The target is RuvA, a subunit of the Holliday junction branch migration complex, from the Bacteroidota/Chlorobiota group.

Target sequence: MIVFLQGILAEKQPNKAIIDVSGVGYEAGISTQTFASLPQTGSGIRLLTYHHMTESEQRLFGFLDSTEMSLFEMLIKVKGVGPRLALTILSGMPARDIAGCIARQDAPMLARTPGIGKKTAERLVLELKDKVTSGPSTGSGNTPGTPGFPASPHTEAISALEALGFKTDDAVKAVQKAEADQKTGAETGDVVRAALQLLYKP

Starting nanobody (VHH) binder, numbered sequentially along the chain: EVKLVESGGGLVQPGGSLRLSCAASGFTFSNYKFGWYRQTPGKQRDLVADINIFEVTKYGDSVKGRFTISRDNTKNTVYLQMNSLKPEDTAVYYCAAQDFFSGSTGYWGQGTQVTVSS

Here is the predicted structure of the unmutated complex.
Amino acid sequence: MIVFLQGILAEKQPNKAIIDVSGVGYEAGISTQTFASLPQTGSGIRLLTYHHMTESEQRLFGFLDSTEMSLFEMLIKVKGVGPRLALTILSGMPARDIAGCIARQDAPMLARTPGIGKKTAERLVLELKDKVTSGPSTGSGNTPGTPGFPASPHTEAISALEALGFKTDDAVKAVQKAEADQKTGAETGDVVRAALQLLYKP
Amino acid sequence: EVKLVESGGGLVQPGGSLRLSCAASGFTFSNYKFGWYRQTPGKQRDLVADINIFEVTKYGDSVKGRFTISRDNTKNTVYLQMNSLKPEDTAVYYCAAQDFFSGSTGYWGQGTQVTVSS
């Protein structure tokens, strides 16, 4: 997998860049935002790449911004959104604005992109809302809206009670009540023990 | 070596302001989401604010409109601007960081004390 190109910018166009890497020219598809940020031809450059490989083709897609590349990778996983359409979306507005639209469920704004209809825009919001907020992986946290940060004693205690066979709602209530009585910095084991006493006591 | 170092805590009067900083090192800063949490004795760490790699933010209900989280990827630093401070904002404030994509175990700082009292 080619993950970056480092060399001399040999050519740039609004939709592509060619990087001369020690005498080998590599073409990468780019957004117009990336094109606008490219240096003059003849300059040294390091371009992040997504290496798209199918049975019938290989293509490189290039990014100067790791945040833009990250959003590109999310977009292409949505059914009906290929790499060309993803670059079109990224060309329409900065990646953070696209992510903001998805997070606030502004499907009409996304549908302004050529090639995106209402259904595709709604699918983008539906599939990516949580991913652009919390990331593609969610921890085992039980609280909706948790940002996926490291498991706290609260979250670990809930998971431990669920592993023992208690329902999530019961585990959450017991842990919340147990923590109300604990000192700052209480460990998971202390919280679990206190919560179990509540769950086994009518 | 991953390292999160909070600073900017201290004693302030009600209605005052403080700015917390969290300097991060040991990982690719732009790939991480960050949050500020606070803890009082006998309580869990509560979310104050978080910010992801796209600068999408979220705030705890008790701090909305008074606190602002931001990040500076060029300085590898996360900030919490705290305005209109109240005595109930008194806590140890922790910076947290987690890889946005993996969701694996992240990191906590050592904490900085904020005390709001007259």

All structures and effects on binding here are computed predictions, and none has been tested by experiment.

How should the S30A/S102D variant rank in predicted binding against its parent, the best design so far? Above it. In the binder's CDR1, A30 gives up the serine's hydrogen bond to target S66, while CDR3 position 102 only grazes target S137 before and after. Binder Q39 and Q44 also lose their respective links to target T184 and H154. The contacts do not explain the gain, but both edits carry forward into the new parent.

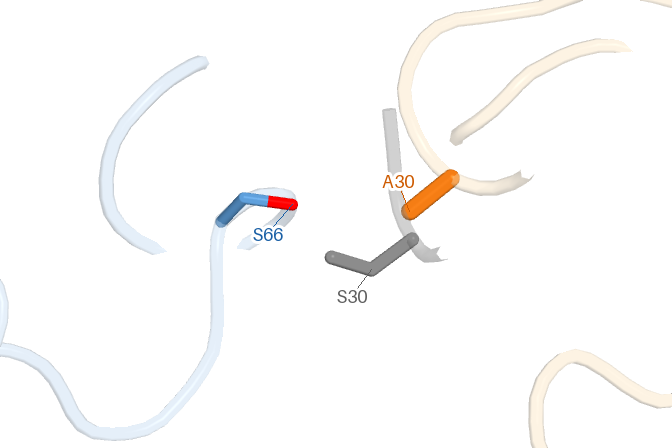
S30A is shown beside target S66, with the old side chain gray, the new one orange and the target blue. These views use one predicted model apiece and draw its polar contacts as dashes; a bond that most other predictions lack is treated as absent in the text.

Could N52R/V56T cost the binder some of its grip? Yes, the predicted grip loosens greatly. In the parent's CDR2, N52 hydrogen-bonds to the backbone of target V132 and T133, and V56 rests against target A99 and A103. The variant cannot be placed reliably on the target. Arginine may be too long for those backbone bonds, or threonine too polar for the alanines. Neither edit is kept.

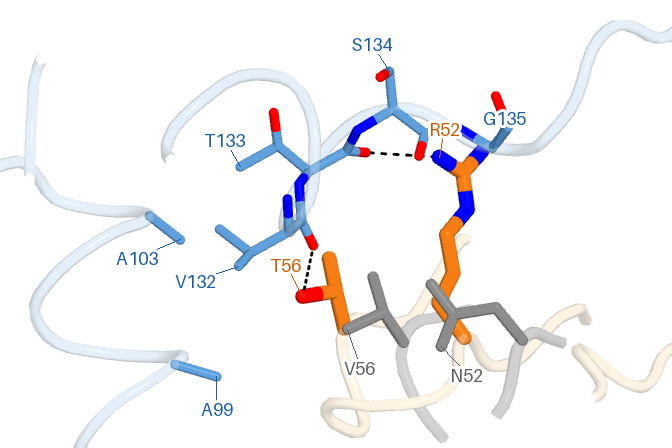
N52R/V56T is shown with target A99, A103 and V132 through G135.

Following N52D alone, how does the binder compare with the parent? It is predicted to bind far worse, with no dependable binding geometry, and the edit is dropped. Aspartate is about the size of asparagine, but it is negatively charged and lacks the amide's hydrogen-bond donor. This suggests that the backbone of target V132 and T133 needs a donor at just the reach asparagine provides.

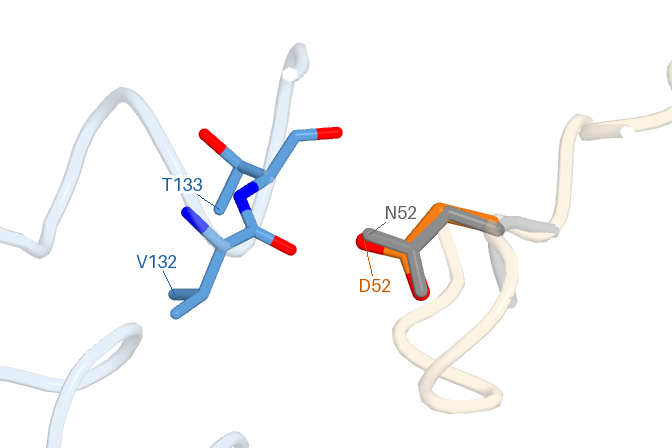
N52D is laid onto the earlier design's pose beside target V132 and T133.

What happens to binding in the K33W/G106W variant? It is expected to fall sharply, so the parent stands. Binder K33 in CDR1 lies along target G148 and F149 and hydrogen-bonds to the G148 backbone, while binder G106 in CDR3 just brushes target P150. With two tryptophans, the modeled complex becomes uncertain. Either large ring could crowd this target loop.

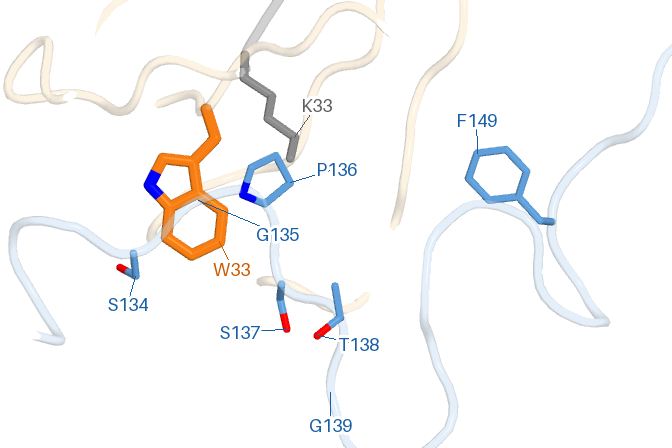
K33W is shown with target S134 through G139 and F149.

Does G106D hurt or help binding? It hurts, according to the prediction, and is not kept. The parent's glycine makes only faint contact with target P150, and the variant's placement is too uncertain for its contacts to explain the loss. The position may depend on glycine's small size or its backbone freedom.

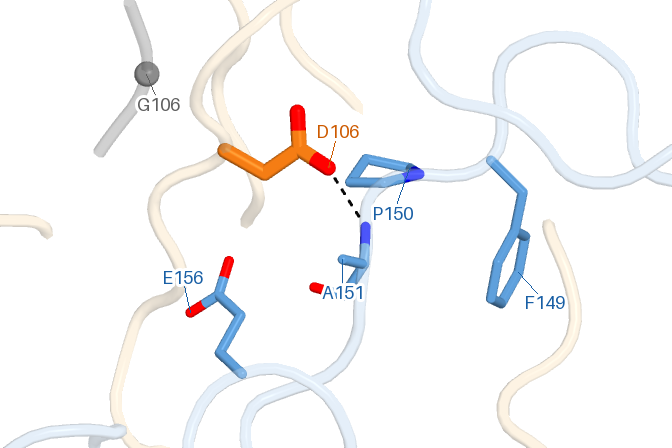
G106D is shown with target F149, P150, A151 and E156.

Should F54M/V56L go into an affinity-maturation round? No, the pair is predicted to undermine binding. Binder M54 meets the same target residues as F54 does: T67, L71, M74, A99 and V132. Binder L56 keeps target A99 and A103 and adds V132, and the backbone of binder I53 gains a hydrogen bond to target T67. More contacts do not mean a better design here. A flexible methionine may fill this largely hydrophobic pocket less well than a rigid ring, though the pair cannot separate the two edits.

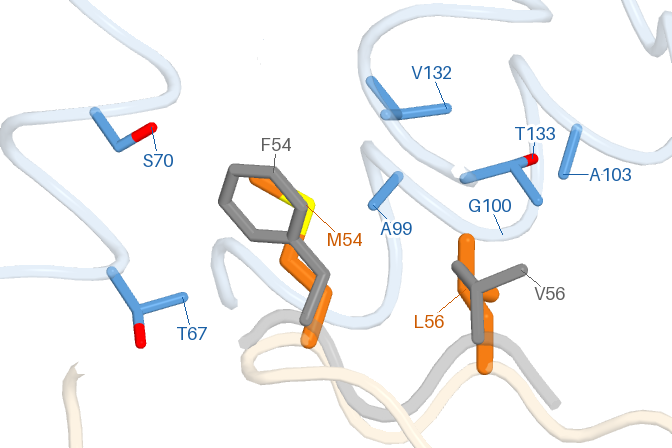
F54M/V56L is shown with target residues including T67, A99, A103 and V132.

Where does the A97V variant rank against the parent? Far below it in predicted binding, so alanine stays. Binder A97, at the base of CDR3, only skims target F149 and P150, and the variant has no trustworthy docked position. Such light contacts do not account for so large a loss. The branched valine may instead disturb the binder's own packing and shift CDR3.

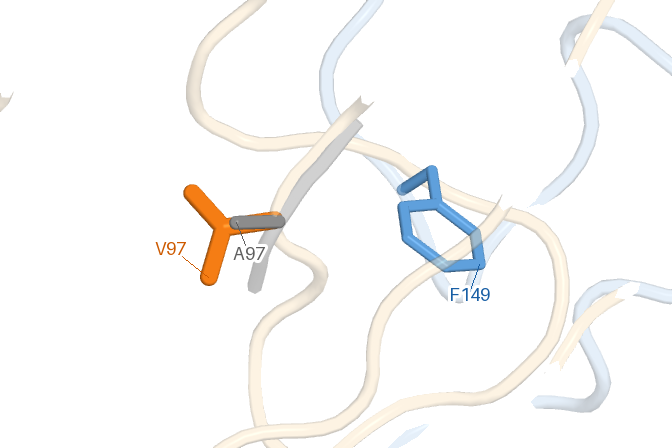
A97V is laid onto the earlier design's pose beside target F149.

Could F34Y/N52V weaken the binder's hold on the target? Yes, the computed hold weakens, and both edits are set aside. Binder F34 in CDR1 scarcely meets target F149, whereas N52 bonds to the backbone of target V132 and T133. The variant's arrangement is unresolved, but a valine side chain cannot make those hydrogen bonds. That fits the other losses at position 52, although the added hydroxyl at 34 may also contribute.

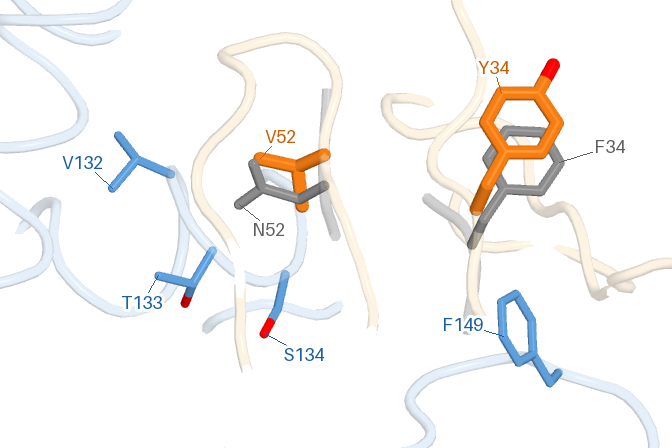
F34Y/N52V is shown with target V132, T133, S134 and F149.

Following G35W/F54I, how does binding compare with the parent's? It is predicted to be far worse, and the parent is retained. Binder G35 in CDR1 sits at the edge of target F149, and F54 occupies the pocket around target L71, M74 and V132. No convincing complex emerges for the variant. Tryptophan may find no room where glycine sits, and isoleucine may be a poor substitute for the ring, but neither effect is isolated.

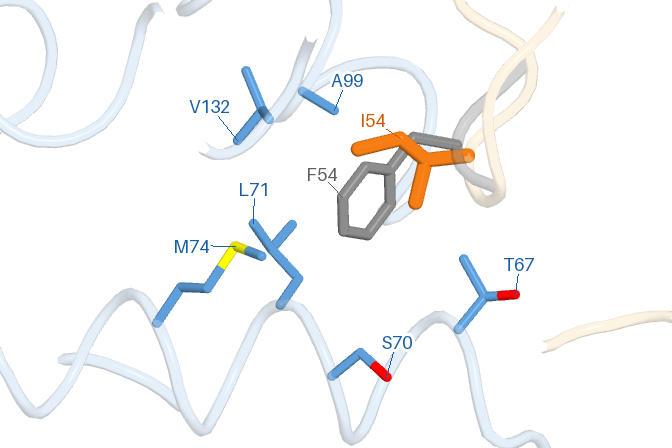
F54I is laid onto the earlier design's pose among target T67, S70, L71, M74, A99 and V132.

What happens to binding in the F34Y/F100R variant? It drops steeply in the prediction, and neither edit advances. While binder F34 is marginal to the interface, F100 in CDR3 spreads over target M74, V132 and S134 through P136. The variant cannot be positioned with confidence. A charged arginine plausibly suits that surface less well than an aromatic ring, though F34Y again clouds the attribution.

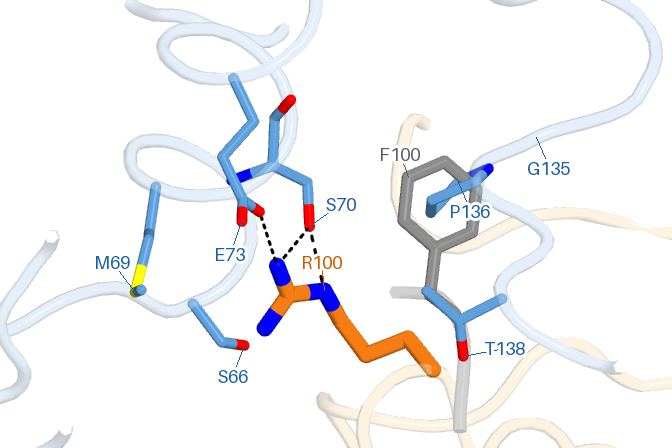
F100R is shown with target residues including S70, E73, G135 and P136.

Does I53N/Y107I help or hurt binding? It is predicted to hurt badly, and the pair is discarded. Binder I53 in CDR2 lightly touches target T67 and S70, and Y107 in CDR3 grazes target P150. These slim contacts do not explain the loss, and the variant offers no reliable structure for comparison. Either residue might help hold its own loop in shape.

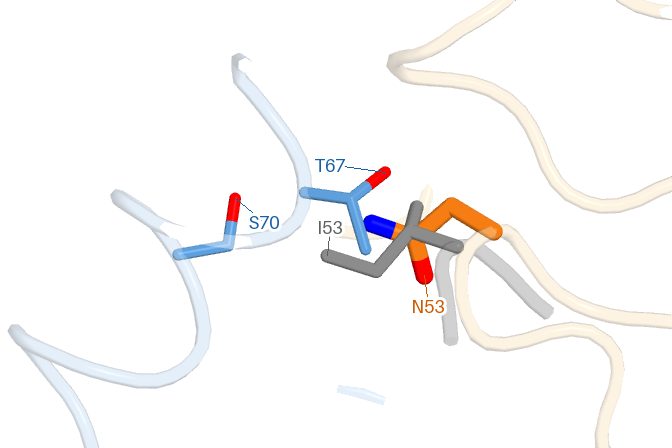
I53N is shown with target T67 and S70.

Does V56G/Q98R belong in an affinity-maturation round? No, it is expected to undermine binding severely. Glycine removes the binder side chain that covers target A99 and A103. In the parent's CDR3, Q98 lies against target F149 and P150 and hydrogen-bonds to the F149 backbone, a fit that the longer arginine may not reproduce. The variant's binding mode is uncertain, and either edit could be responsible.

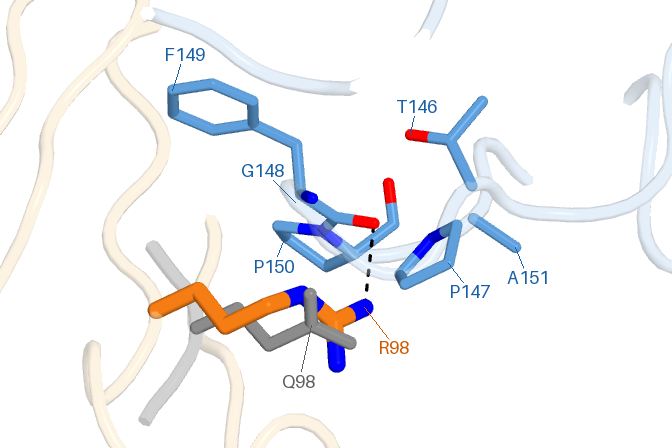
Q98R is shown with target T146 through A151.

How should the K33R/K58N variant rank against the parent? About level in predicted binding, so the parent stays. Binder R33 preserves the lysine's contacts with target G148 and F149 and adds a hydrogen bond to the backbone of target S134. In CDR2, N58 loses the lysine's hydrogen bond and packing with target N142. A gain and a loss may cancel, or both may matter little.

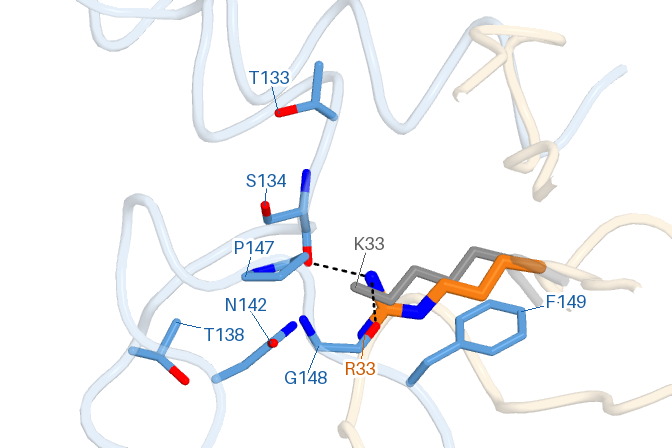
K33R is shown with target residues including S134, N142, G148 and F149.

Could G106H cost the binder some grip? Yes, the modeled grip loosens, and glycine is retained. Binder H106 presses against target P150 and forms a hydrogen bond to target E156. Elsewhere, however, binder D50, V92 and W108 lose their packing with target F149, T184 and P150, respectively. Together with the aspartate and tryptophan variants, this suggests that a side chain at 106 disturbs the surrounding fit even when it makes contacts of its own.

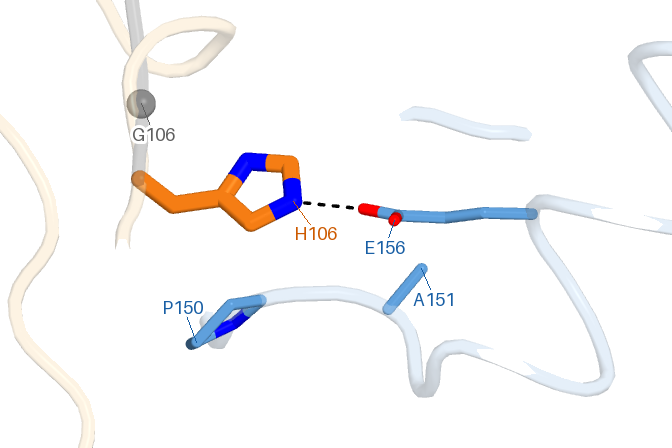
G106H is shown with target P150, A151 and E156.

Following V56L/D99N, how does the binder compare with the parent? It is predicted to bind far better, and this variant becomes the parent. Binder L56 keeps target A99 and trades A103 for V132, so the longer side chain may close the hydrophobic patch beside binder F54 more snugly. CDR3 position 99 has no lasting target contact as either residue, but removing its charge could favor the loop's bound shape. Neither edit can take sole credit. The success of a design containing L56 does make F54M the likelier liability in F54M/V56L.

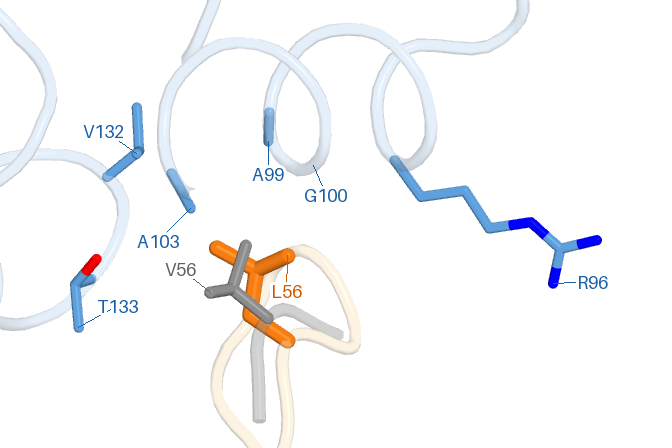
V56L is shown with target R96, A99, G100, A103, V132 and T133.

What happens to binding in the A30S variant? It is expected to stay about the same, and A30 remains. Restoring the binder's serine restores the hydrogen bond to target S66, perhaps to little effect because water can satisfy both hydroxyls equally well. This hints that S102D drives the gain from S30A/S102D, although the parent has changed since then.

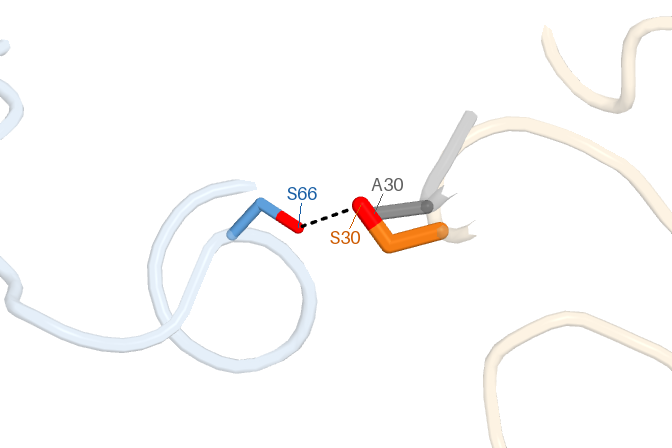
A30S is shown beside target S66.

Does F101M hurt or help binding? It helps in the prediction, and the edit joins the parent. In CDR3, M101 keeps the phenylalanine's contacts with target S70 and P136, reaches target M74, and makes a backbone hydrogen bond with target S137. Binder N31 also gains a hydrogen bond to target S66, and binder E55 settles against target R96. The flexible chain may fit between the target's helix and loop more easily than a ring.

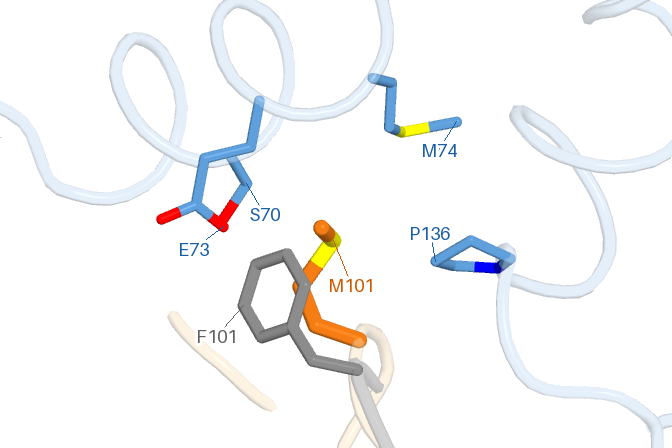
F101M is shown with target S70, E73, M74 and P136.

Should A30I/F100G go into an affinity-maturation round? No, it is predicted to weaken binding greatly. Binder I30, like alanine, makes only glancing contacts around target S66. Binder F100 covers target V132 through P136, whereas G100 hardly reaches P136. Its neighbor M101 also loses target S70, M74 and P136, and new contacts of M101 with target S66 and of L56 with target A103 do not compensate. Loss of the ring is the likelier cause, though it is not tested alone.

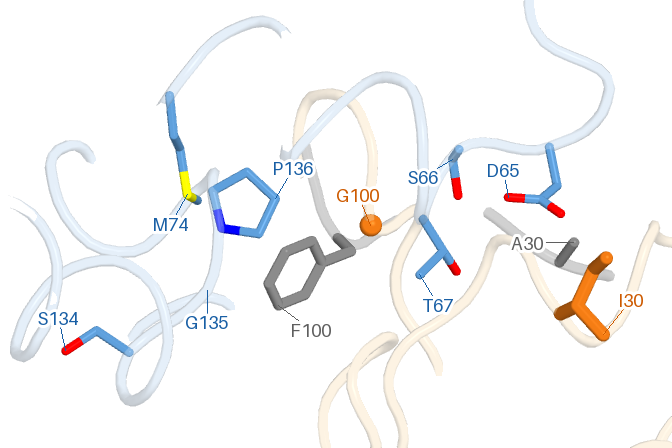
A30I/F100G is shown with target D65 through T67, M74 and S134 through P136.

The best design overall carries S30A/V56L/D99N/F101M/S102D. It is predicted to bind far better than the starting design, and its interface is modeled with confidence.

Final sequence: EVKLVESGGGLVQPGGSLRLSCAASGFTFANYKFGWYRQTPGKQRDLVADINIFELTKYGDSVKGRFTISRDNTKNTVYLQMNSLKPEDTAVYYCAAQNFMDGSTGYWGQGTQVTVSS

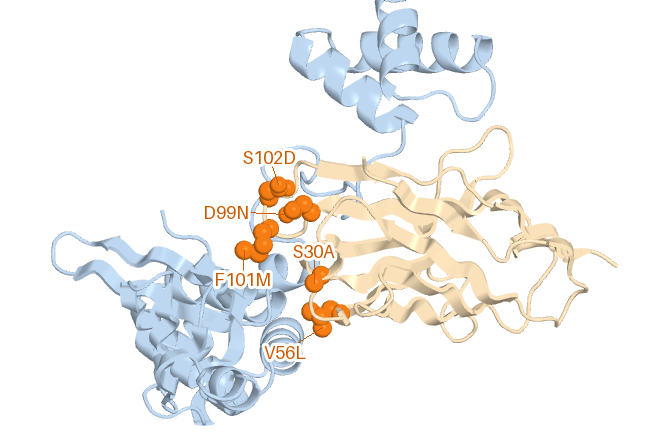
The whole final complex is shown with the target pale blue, the binder pale orange and the side chains that differ from the start as orange spheres.

The predictions favor a binder that covers the target's helical surface and the adjoining loop with hydrophobic side chains of particular shapes. On the binder, that means phenylalanine at 54 for the pocket around target L71, M74, A99 and V132, with leucine beside it at 56. It also means phenylalanine at 100 along target V132 through P136, and methionine at 101 between target S70, M74 and P136. Of these preferences, only the one at 101 rests on a single edit. Binder N99 and D102 accompany predicted gains without a clear role in contact.

Around that core, the favored polar residues are asparagine at binder 52, bonding to the backbone of target V132 and T133, and lysine or perhaps arginine at binder 33, reaching the backbone of target S134 and G148. Binder E55 forms a salt bridge with target R96, and binder N31 bonds to target S66. A second patch cradles target F149 among binder K33, Y37, D50, A96 and Q98, while binder framework residues Q44, R45 and W108 meet target S152 through H154.

The predictions argue against replacing binder N52 or enlarging A97 or G106 and, less directly, against removing the rings at 54 and 100 or putting tryptophan at 33 or 35. They favor keeping the small residues near target F149 and P150 small, and judging any new contact by what it costs the rest of the interface.